# Nanobody design against a Sphingomonas TonB C-terminal domain-containing protein

The target is a TonB C-terminal domain-containing protein from Sphingomonas.

Target sequence: MDWTTLPDLPYRTAPQMTPAMHDWARGQVRARKCRARRLVDGRPAVRVEVAVLVHSEDGVRATIPRAIGCPSIEQYAAGLVAGFSRNNLTQRTAAPGAAWYRATVTFAWRQ

Starting nanobody, numbered sequentially along the chain: EVQLVESGGGLVQAGGSLRLSCVASGITSGNFFAAWYRQPPGNERDWVATINYDMKFYADSVKGRFTVSRDNAKNTLYLQMNSLEPEDTATYYCWDFLRGIWGQGTLVTVSS

The predicted pose of the binder on its target:
């Protein structure tokens, strides 16, 4: 998979993260199951890219997280993207069959 | 309103098998992404297996021994666990990604 060439997943409405989603990721980092980076505003964060397979007639067919060494957070992010994309993509599918897109989930919290 | 209820846990000897079930109550149509996590005693929850539409994924520690499946008509997720080892001892949780909810857990104890 060449991640640098994936187009962004075209959400109809931008998804919203909940505090519980962020807190879950914080717990994983506190347990040393993942390594956080810092955002510009100083908050620790984990960023997960997710490849999304979209079929022109059937919608989303897969969500596959990019490996970052954090399998639990990776699978959690892939599941969130599956939920965010349900009935929430624009009608701009260009090719017949299926195409891959990229979605990004950023977990961030206050220290 | 949606609840997830895990069952099928118990005490089993190493090398044995168990099948866990996770039943979703309420309206769950279109649920194509679900997962099993487990929490060993004194540790955080670890990912075990995911069913992702038509695809199945497994943690390295369980590949070849565990199989995830689902029955959409019954709103039930299954985890078939074979060749169990003492390191598989944990409370097993199902997770519904669409609603962000966890079940209450079912305890699996594998004795040597």
């Amino acid at each position: 998979m060449d991640w640098t060439t994936l187009p962004d997943l075209p959400y109809r409405t931008a998804p919203q993260m909940t505090p519980a989603m962020h807190d879950w990721a914080r717990g994983q980092v506190r347990a040393r199951k993942c390594r956080a980076r810092r955002l510009v505003d100083g908050r620790p964060a984990v960023r997960v890219e997710v490849a999304v397979l979209v079929h022109s007639e059937d919608g989303v067919r897969a969500t596959i997280p990019r490996a970052i060494g954090c399998p639990s957070i990776e699978q959690y992010a892939a599941g969130l993207v599956a939920g965010f994309s349900r009935n929430n993509l624009t009608q701009r599918t260009a090719a017949p069959g299926a195409a891959w897109y990229r979605a990004t989930v950023t977990f961030a919290w206050r220290q | 309103e949606v609840q997830l209820v895990e069952s099928g846990g118990g005490l089993v000897q190493a090398g044995g098998s168990l099948r866990l079930s996770c039943v979703a109550s309420g309206i769950t149509s279109g649920n194509f992404f679900a997962a099993w996590y487990r929490q060993p005693p004194g540790n955080e929850r670890d990912w075990v297996a995911t069913i992702n539409y038509d695809m199945k994924f497994y943690a390295d520690s369980v590949k070849g021994r565990f199989t995830v499946s689902r029955d959409n008509a019954k709103n039930t997720l299954y985890l078939q666990m074979n060749s169990l080892e003492p390191e598989d001892t944990a409370t097993y949780y199902c997770w519904d990604f669409l609603r962000g909810i966890w079940g209450q857990g079912t305890l699996v104890t594998v004795s040597s």

Every structure and change in binding described here is computed, not measured.

1. The first candidate carries G100D in CDR3 and ranks far better than the starting nanobody. Gly100 makes no stable contact, whereas the aspartate grazes the target's Met21 and Leu80. Nearby, the binder's Phe97 gains contact with target Ala82, and its Arg99 approaches the like-charged target Arg86. The aspartate's own contacts are slight, so the benefit may come from restraining the loop by replacing a flexible glycine. This becomes the working design.

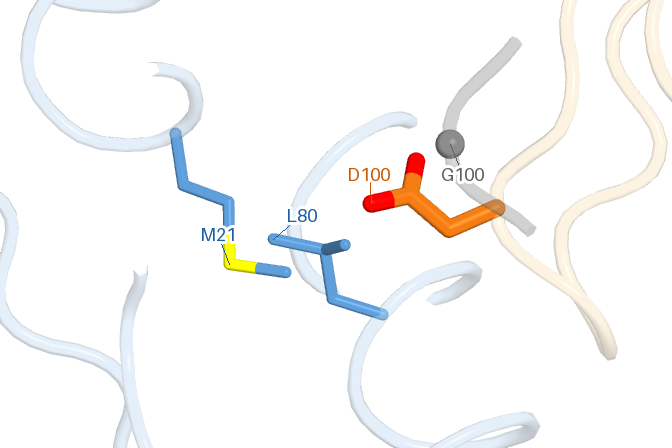
G100D beside target Met21 and Leu80, with the old residue in gray, the new side chain in orange and the target's residues in blue. Each close-up shows one of several predicted models, with close polar atoms joined by dashes; a bond that most other predictions lack is treated as absent in the text.

2. With N52F in CDR2, predicted affinity decreases sharply. Asn52 rests against the target's Thr63, a strand residue, and hydrogen-bonds to its backbone and side chain. A phenyl ring cannot make those bonds and needs more room, although the variant has no reliable pose to show which matters.

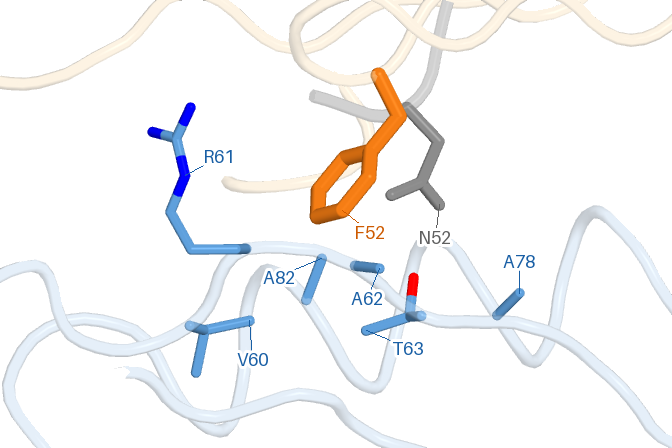
N52F laid onto the earlier design's pose, with target Val60, Arg61, Ala62 and Thr63.

3. Y53R, one residue along, ranks far worse than the working design. Tyr53 lies across the target's Val60, Arg61 and Ala62. Arginine gains a hydrogen bond to the Arg61 backbone, but leaves Val60 and brings positive charges together. The binder's Tyr37 also loses its hold on target Trp24, Ser72 and Tyr76. Repulsion and these losses probably outweigh the contacts gained elsewhere.

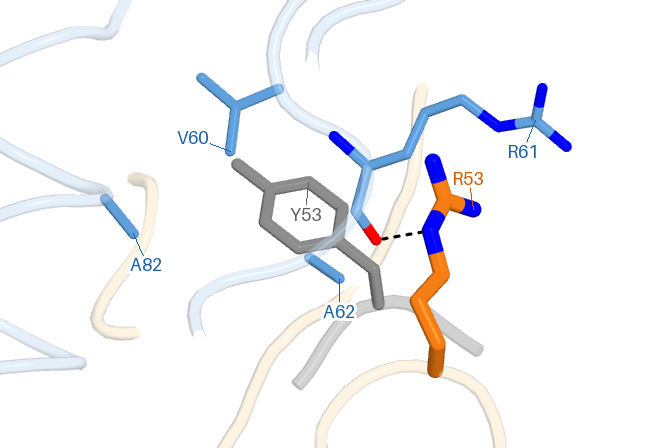
Y53R with target Val60, Arg61, Ala62 and Ala82.

4. The predicted effect of F57L, also in CDR2, is strongly negative. Both side chains only brush the target's Gln75, and the binder's Asp46 even gains a hydrogen bond to target Ser72. The contacts do not explain this result.

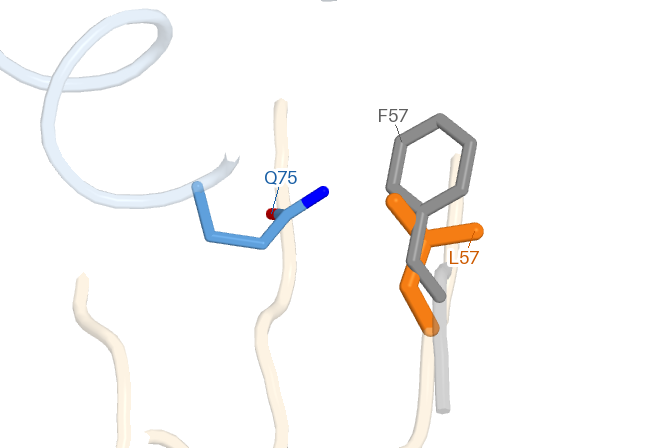
F57L beside target Gln75.

5. N52L ranks far worse. Leucine is close to asparagine in size but lacks the amide that bonds to the target's Thr63, and the complex cannot be placed with confidence. This suggests that lost hydrogen bonding matters here even without the bulk of a ring.

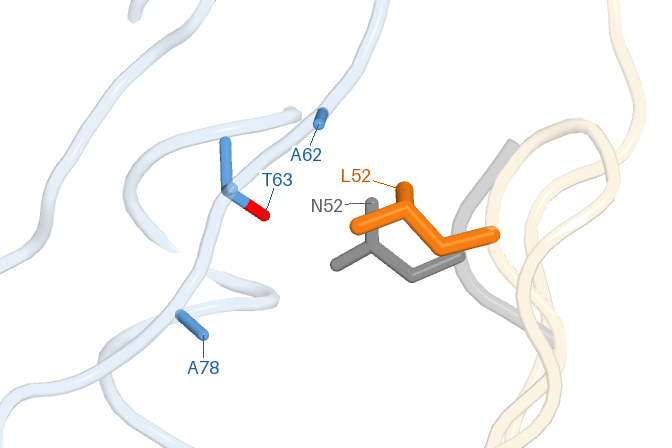
N52L overlaid on the earlier design's pose, with target Ala62, Thr63 and Ala78.

6. The swap N52S brings a large decrease in predicted affinity. Serine keeps a hydrogen bond to the backbone of target Thr63, but gives up asparagine's packing and its bond to the threonine side chain. Polarity alone seems insufficient, and the reach and shape of the amide probably count too.

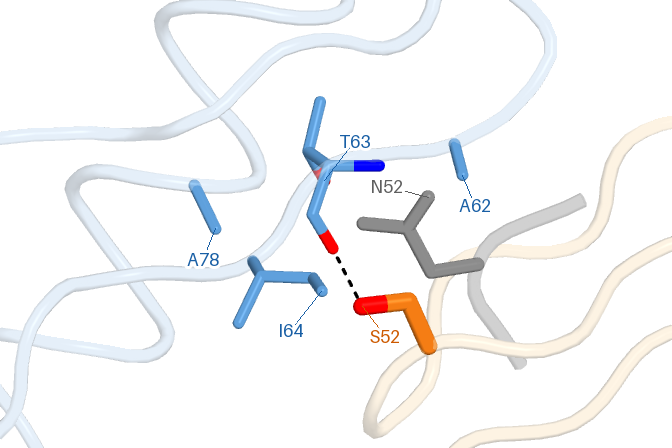
N52S with target Ala62, Thr63, Ile64 and Ala78.

7. In CDR3, F97Q has a strongly negative predicted effect. Phe97 covers Gly79 and Ala82 on a target helix, while glutamine retains only Gly79. The binder's framework also loses hydrogen bonds, from Tyr37 to the backbone of target Ser72 and Tyr76, and from Trp47 to Ser72. A flexible polar side chain may be a poor match for this nonpolar patch.

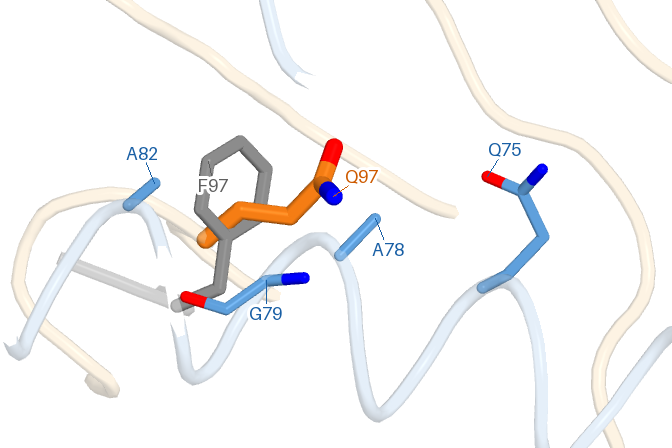
F97Q with target Gln75, Ala78, Gly79 and Ala82.

8. The neighbouring swap, L98I, ranks worse. Leu98 sits against the target's Ala82, and isoleucine keeps that contact while also reaching target Arg86. The binder's Asp46 and Phe57 gain contacts as well, so the interface offers no clear reason for the decline. Branching next to the backbone may suit the loop less well.

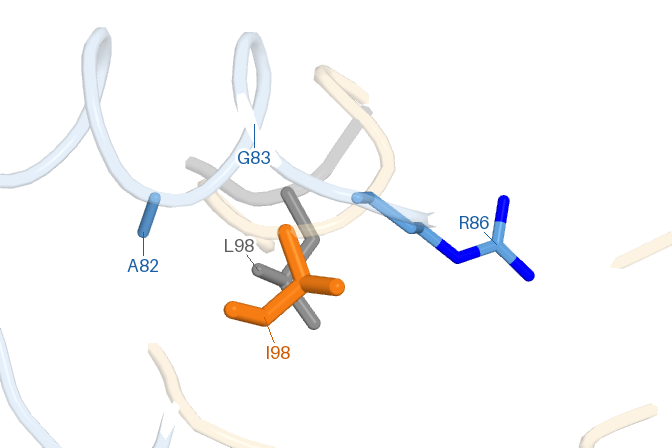
L98I with target Ala82, Gly83 and Arg86.

9. For M55V in CDR2, predicted affinity decreases steeply. Methionine's long, flexible side chain lies against the target's Ala62 and Ile64, whereas valine makes no lasting contact. The binder's Tyr37 also loses its hydrogen bond to the backbone of target Ser72. Valine is hydrophobic too, but apparently too short to reach the strand.

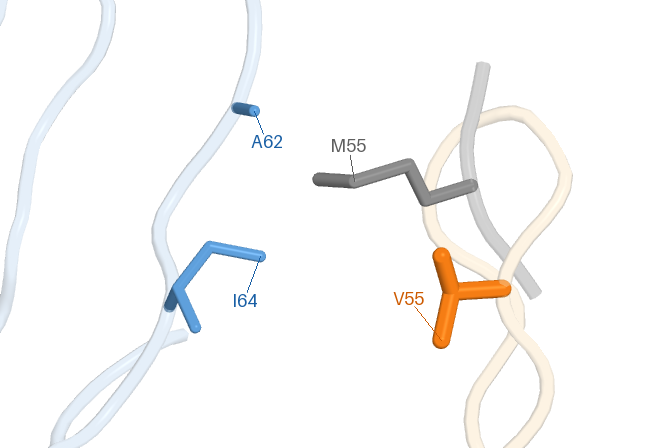
M55V with target Ala62 and Ile64.

10. The candidate with N52K ranks far worse. A long, charged side chain replaces the compact amide bonded to target Thr63, and no dependable pose emerges. As with the other replacements here, the likely cost is asparagine's close fit to the strand.

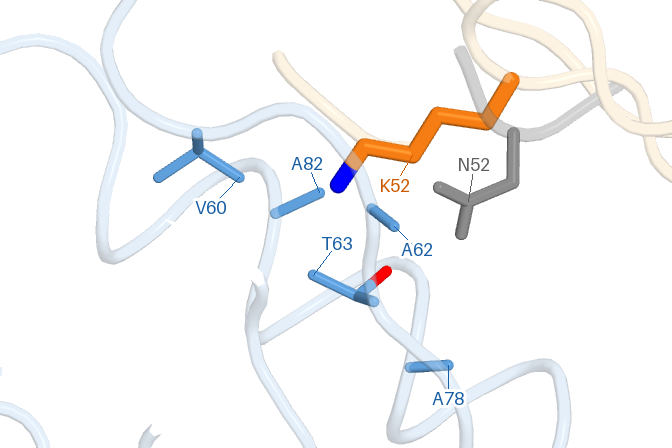
N52K placed on the earlier design's pose, with target Val60, Ala62, Thr63, Ala78 and Ala82.

11. F97L leaves predicted affinity essentially unchanged. Leucine keeps phenylalanine's contact with target Ala82 but not with Gly79. The binder's Phe32 now meets target Ala82 and Arg86, and its Phe33 meets target Ala78. Meanwhile its Leu98 leaves Ala82, and its Arg99 no longer sits near Arg86. These changes appear to balance, and the working design keeps Phe97.

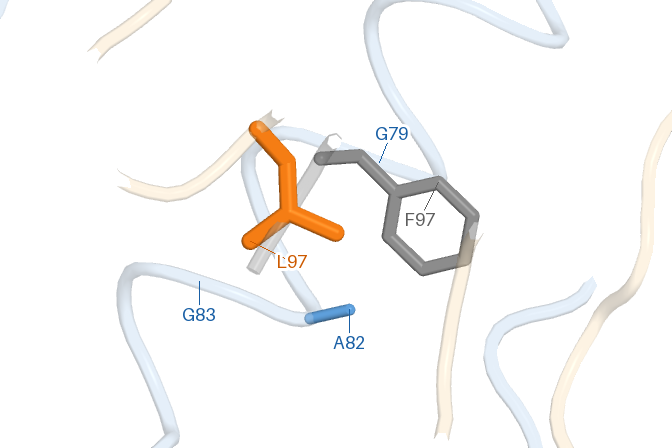
F97L with target Gly79, Ala82 and Gly83.

12. The candidate with F97P ranks better. Proline stays against the target's Gly79 and gives up Ala82, while the binder's Phe33 settles over target Ala78, Gly79 and Ala82. The compact ring may make room for Phe33 while stiffening CDR3. The gain comes even though the binder's Asn52 loses its bond to the side chain of target Thr63, so that bond seems dispensable. The working design now carries G100D and F97P.

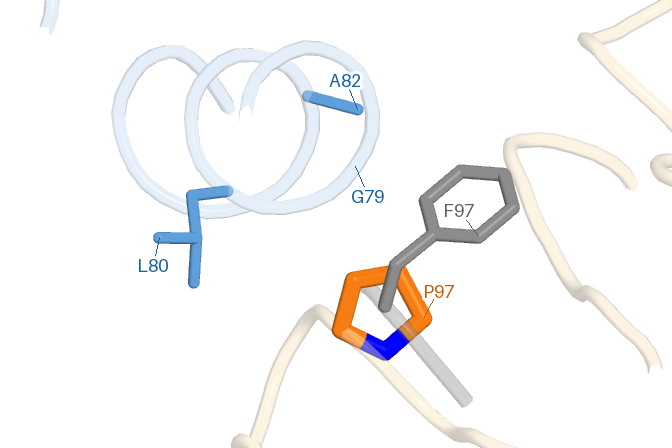
F97P with target Gly79, Leu80 and Ala82.

13. N52F, repeated in this new background, again has a strongly negative predicted effect. Asn52 still bonds to the backbone of target Thr63 in the working design, and with phenylalanine the pose is once more uncertain. The change in CDR3 does not appear to relax the preference for asparagine.

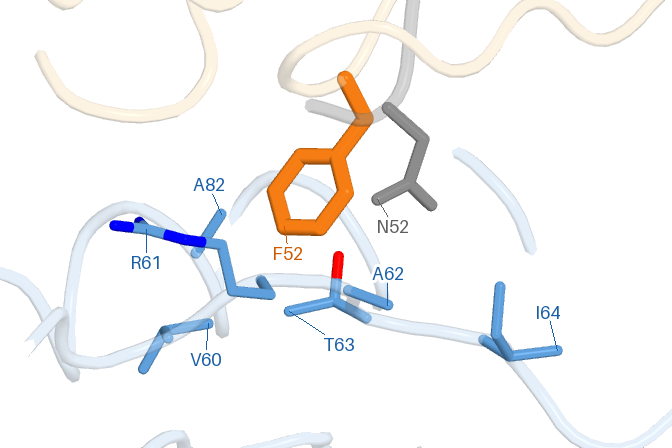
N52F superimposed on the earlier design's pose, with target Val60 through Ile64 and Ala82.

14. With L98R in CDR3, predicted affinity decreases greatly. Leu98 now leans against the target's Arg86, so the swap would put a positive charge beside another. Repulsion is a plausible cause, but the variant's placement is too uncertain to confirm it.

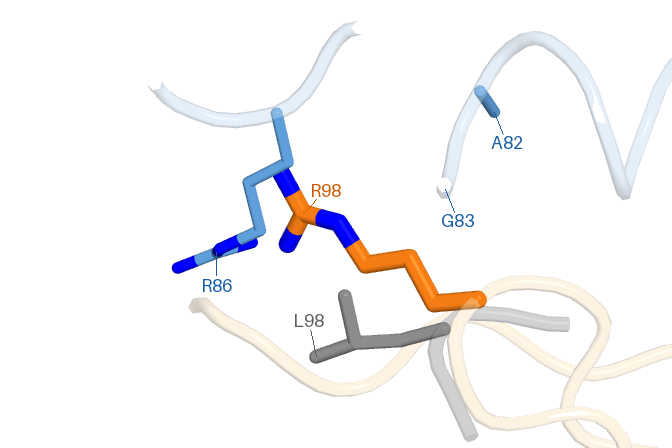
L98R laid onto the earlier design's pose, with target Ala82, Gly83 and Arg86.

15. W95Y, at the start of CDR3, ranks far worse. Tryptophan's broad indole spans Tyr76, Gly79 and Leu80 on the target helix, while tyrosine touches only Tyr76. The smaller ring probably covers too little of this surface.

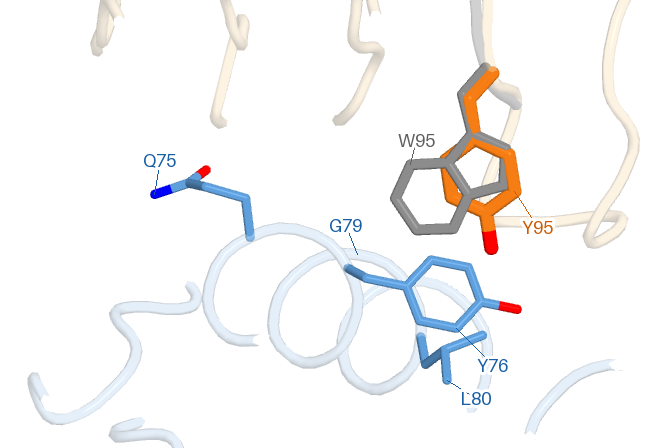
W95Y with target Gln75, Tyr76, Gly79 and Leu80.

16. In CDR1, the predicted effect of F33S is strongly negative. Phe33 covers the target's Ala78, Gly79 and Ala82, but serine finds no consistent partner and the nanobody shifts position. The ring likely helps anchor the binder where these small residues leave the helix face open.

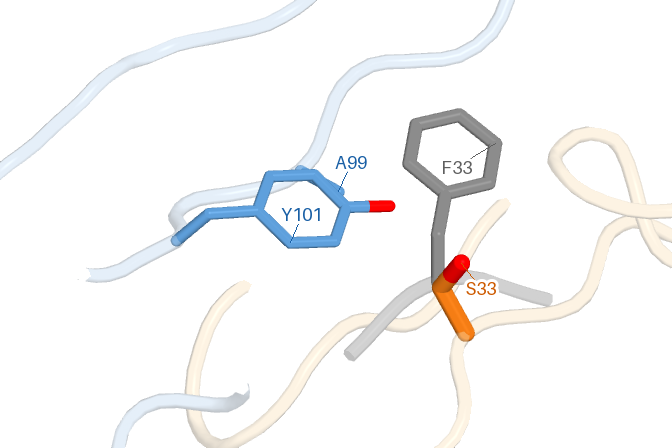
F33S with the old binder laid onto the new pose, showing target Ala99 and Tyr101.

The best design overall is candidate 12, which carries G100D and F97P. It ranks far better than the starting nanobody, and its interface is predicted with confidence.

Final sequence: EVQLVESGGGLVQAGGSLRLSCVASGITSGNFFAAWYRQPPGNERDWVATINYDMKFYADSVKGRFTVSRDNAKNTLYLQMNSLEPEDTATYYCWDPLRDIWGQGTLVTVSS

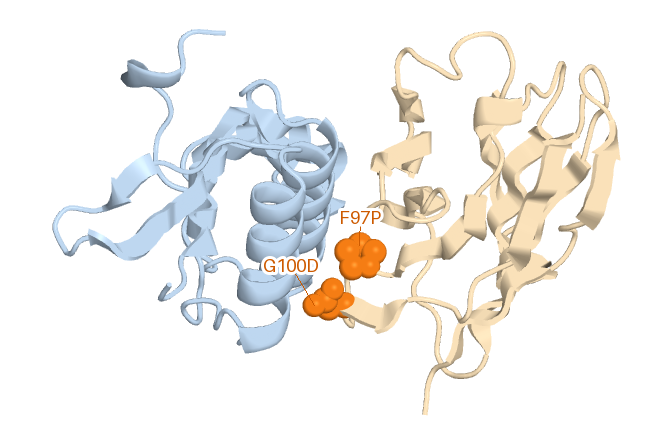
The whole final complex, with the target in pale blue, the binder in pale orange and the side chains that differ from the start as orange spheres.

Along the target helix from Tyr76 to Ala82, the predictions favor broad aromatic side chains at binder positions 33 and 95. Between CDR1 and CDR3, position 97 does best with a compact proline and tolerates phenylalanine or leucine, but not polar glutamine. Leucine is preferred at 98. Aspartate is favored over glycine at 100, where in the final model it touches target Met21 and hydrogen-bonds to target Tyr76.

Along the target strand from Val60 to Ile64, they favor the binder's original CDR2: Asn52 for its amide against the backbone, Tyr53 for its flat ring, Met55 for its hydrophobic reach, and Phe57, which finally rests against target Ile64. The framework also carries part of the modelled interface, although no swap tests it. The binder's Tyr37 and Trp47 hold target Ser72, its Trp102 meets target Trp24 and Tyr76, and its Asp46 forms a salt bridge with target Lys33.

The predictions argue against replacing the binder's Asn52, shrinking its side chains at 33, 55, 57 or 95, or introducing arginine at 53 or 98, opposite the target's Arg61 and Arg86.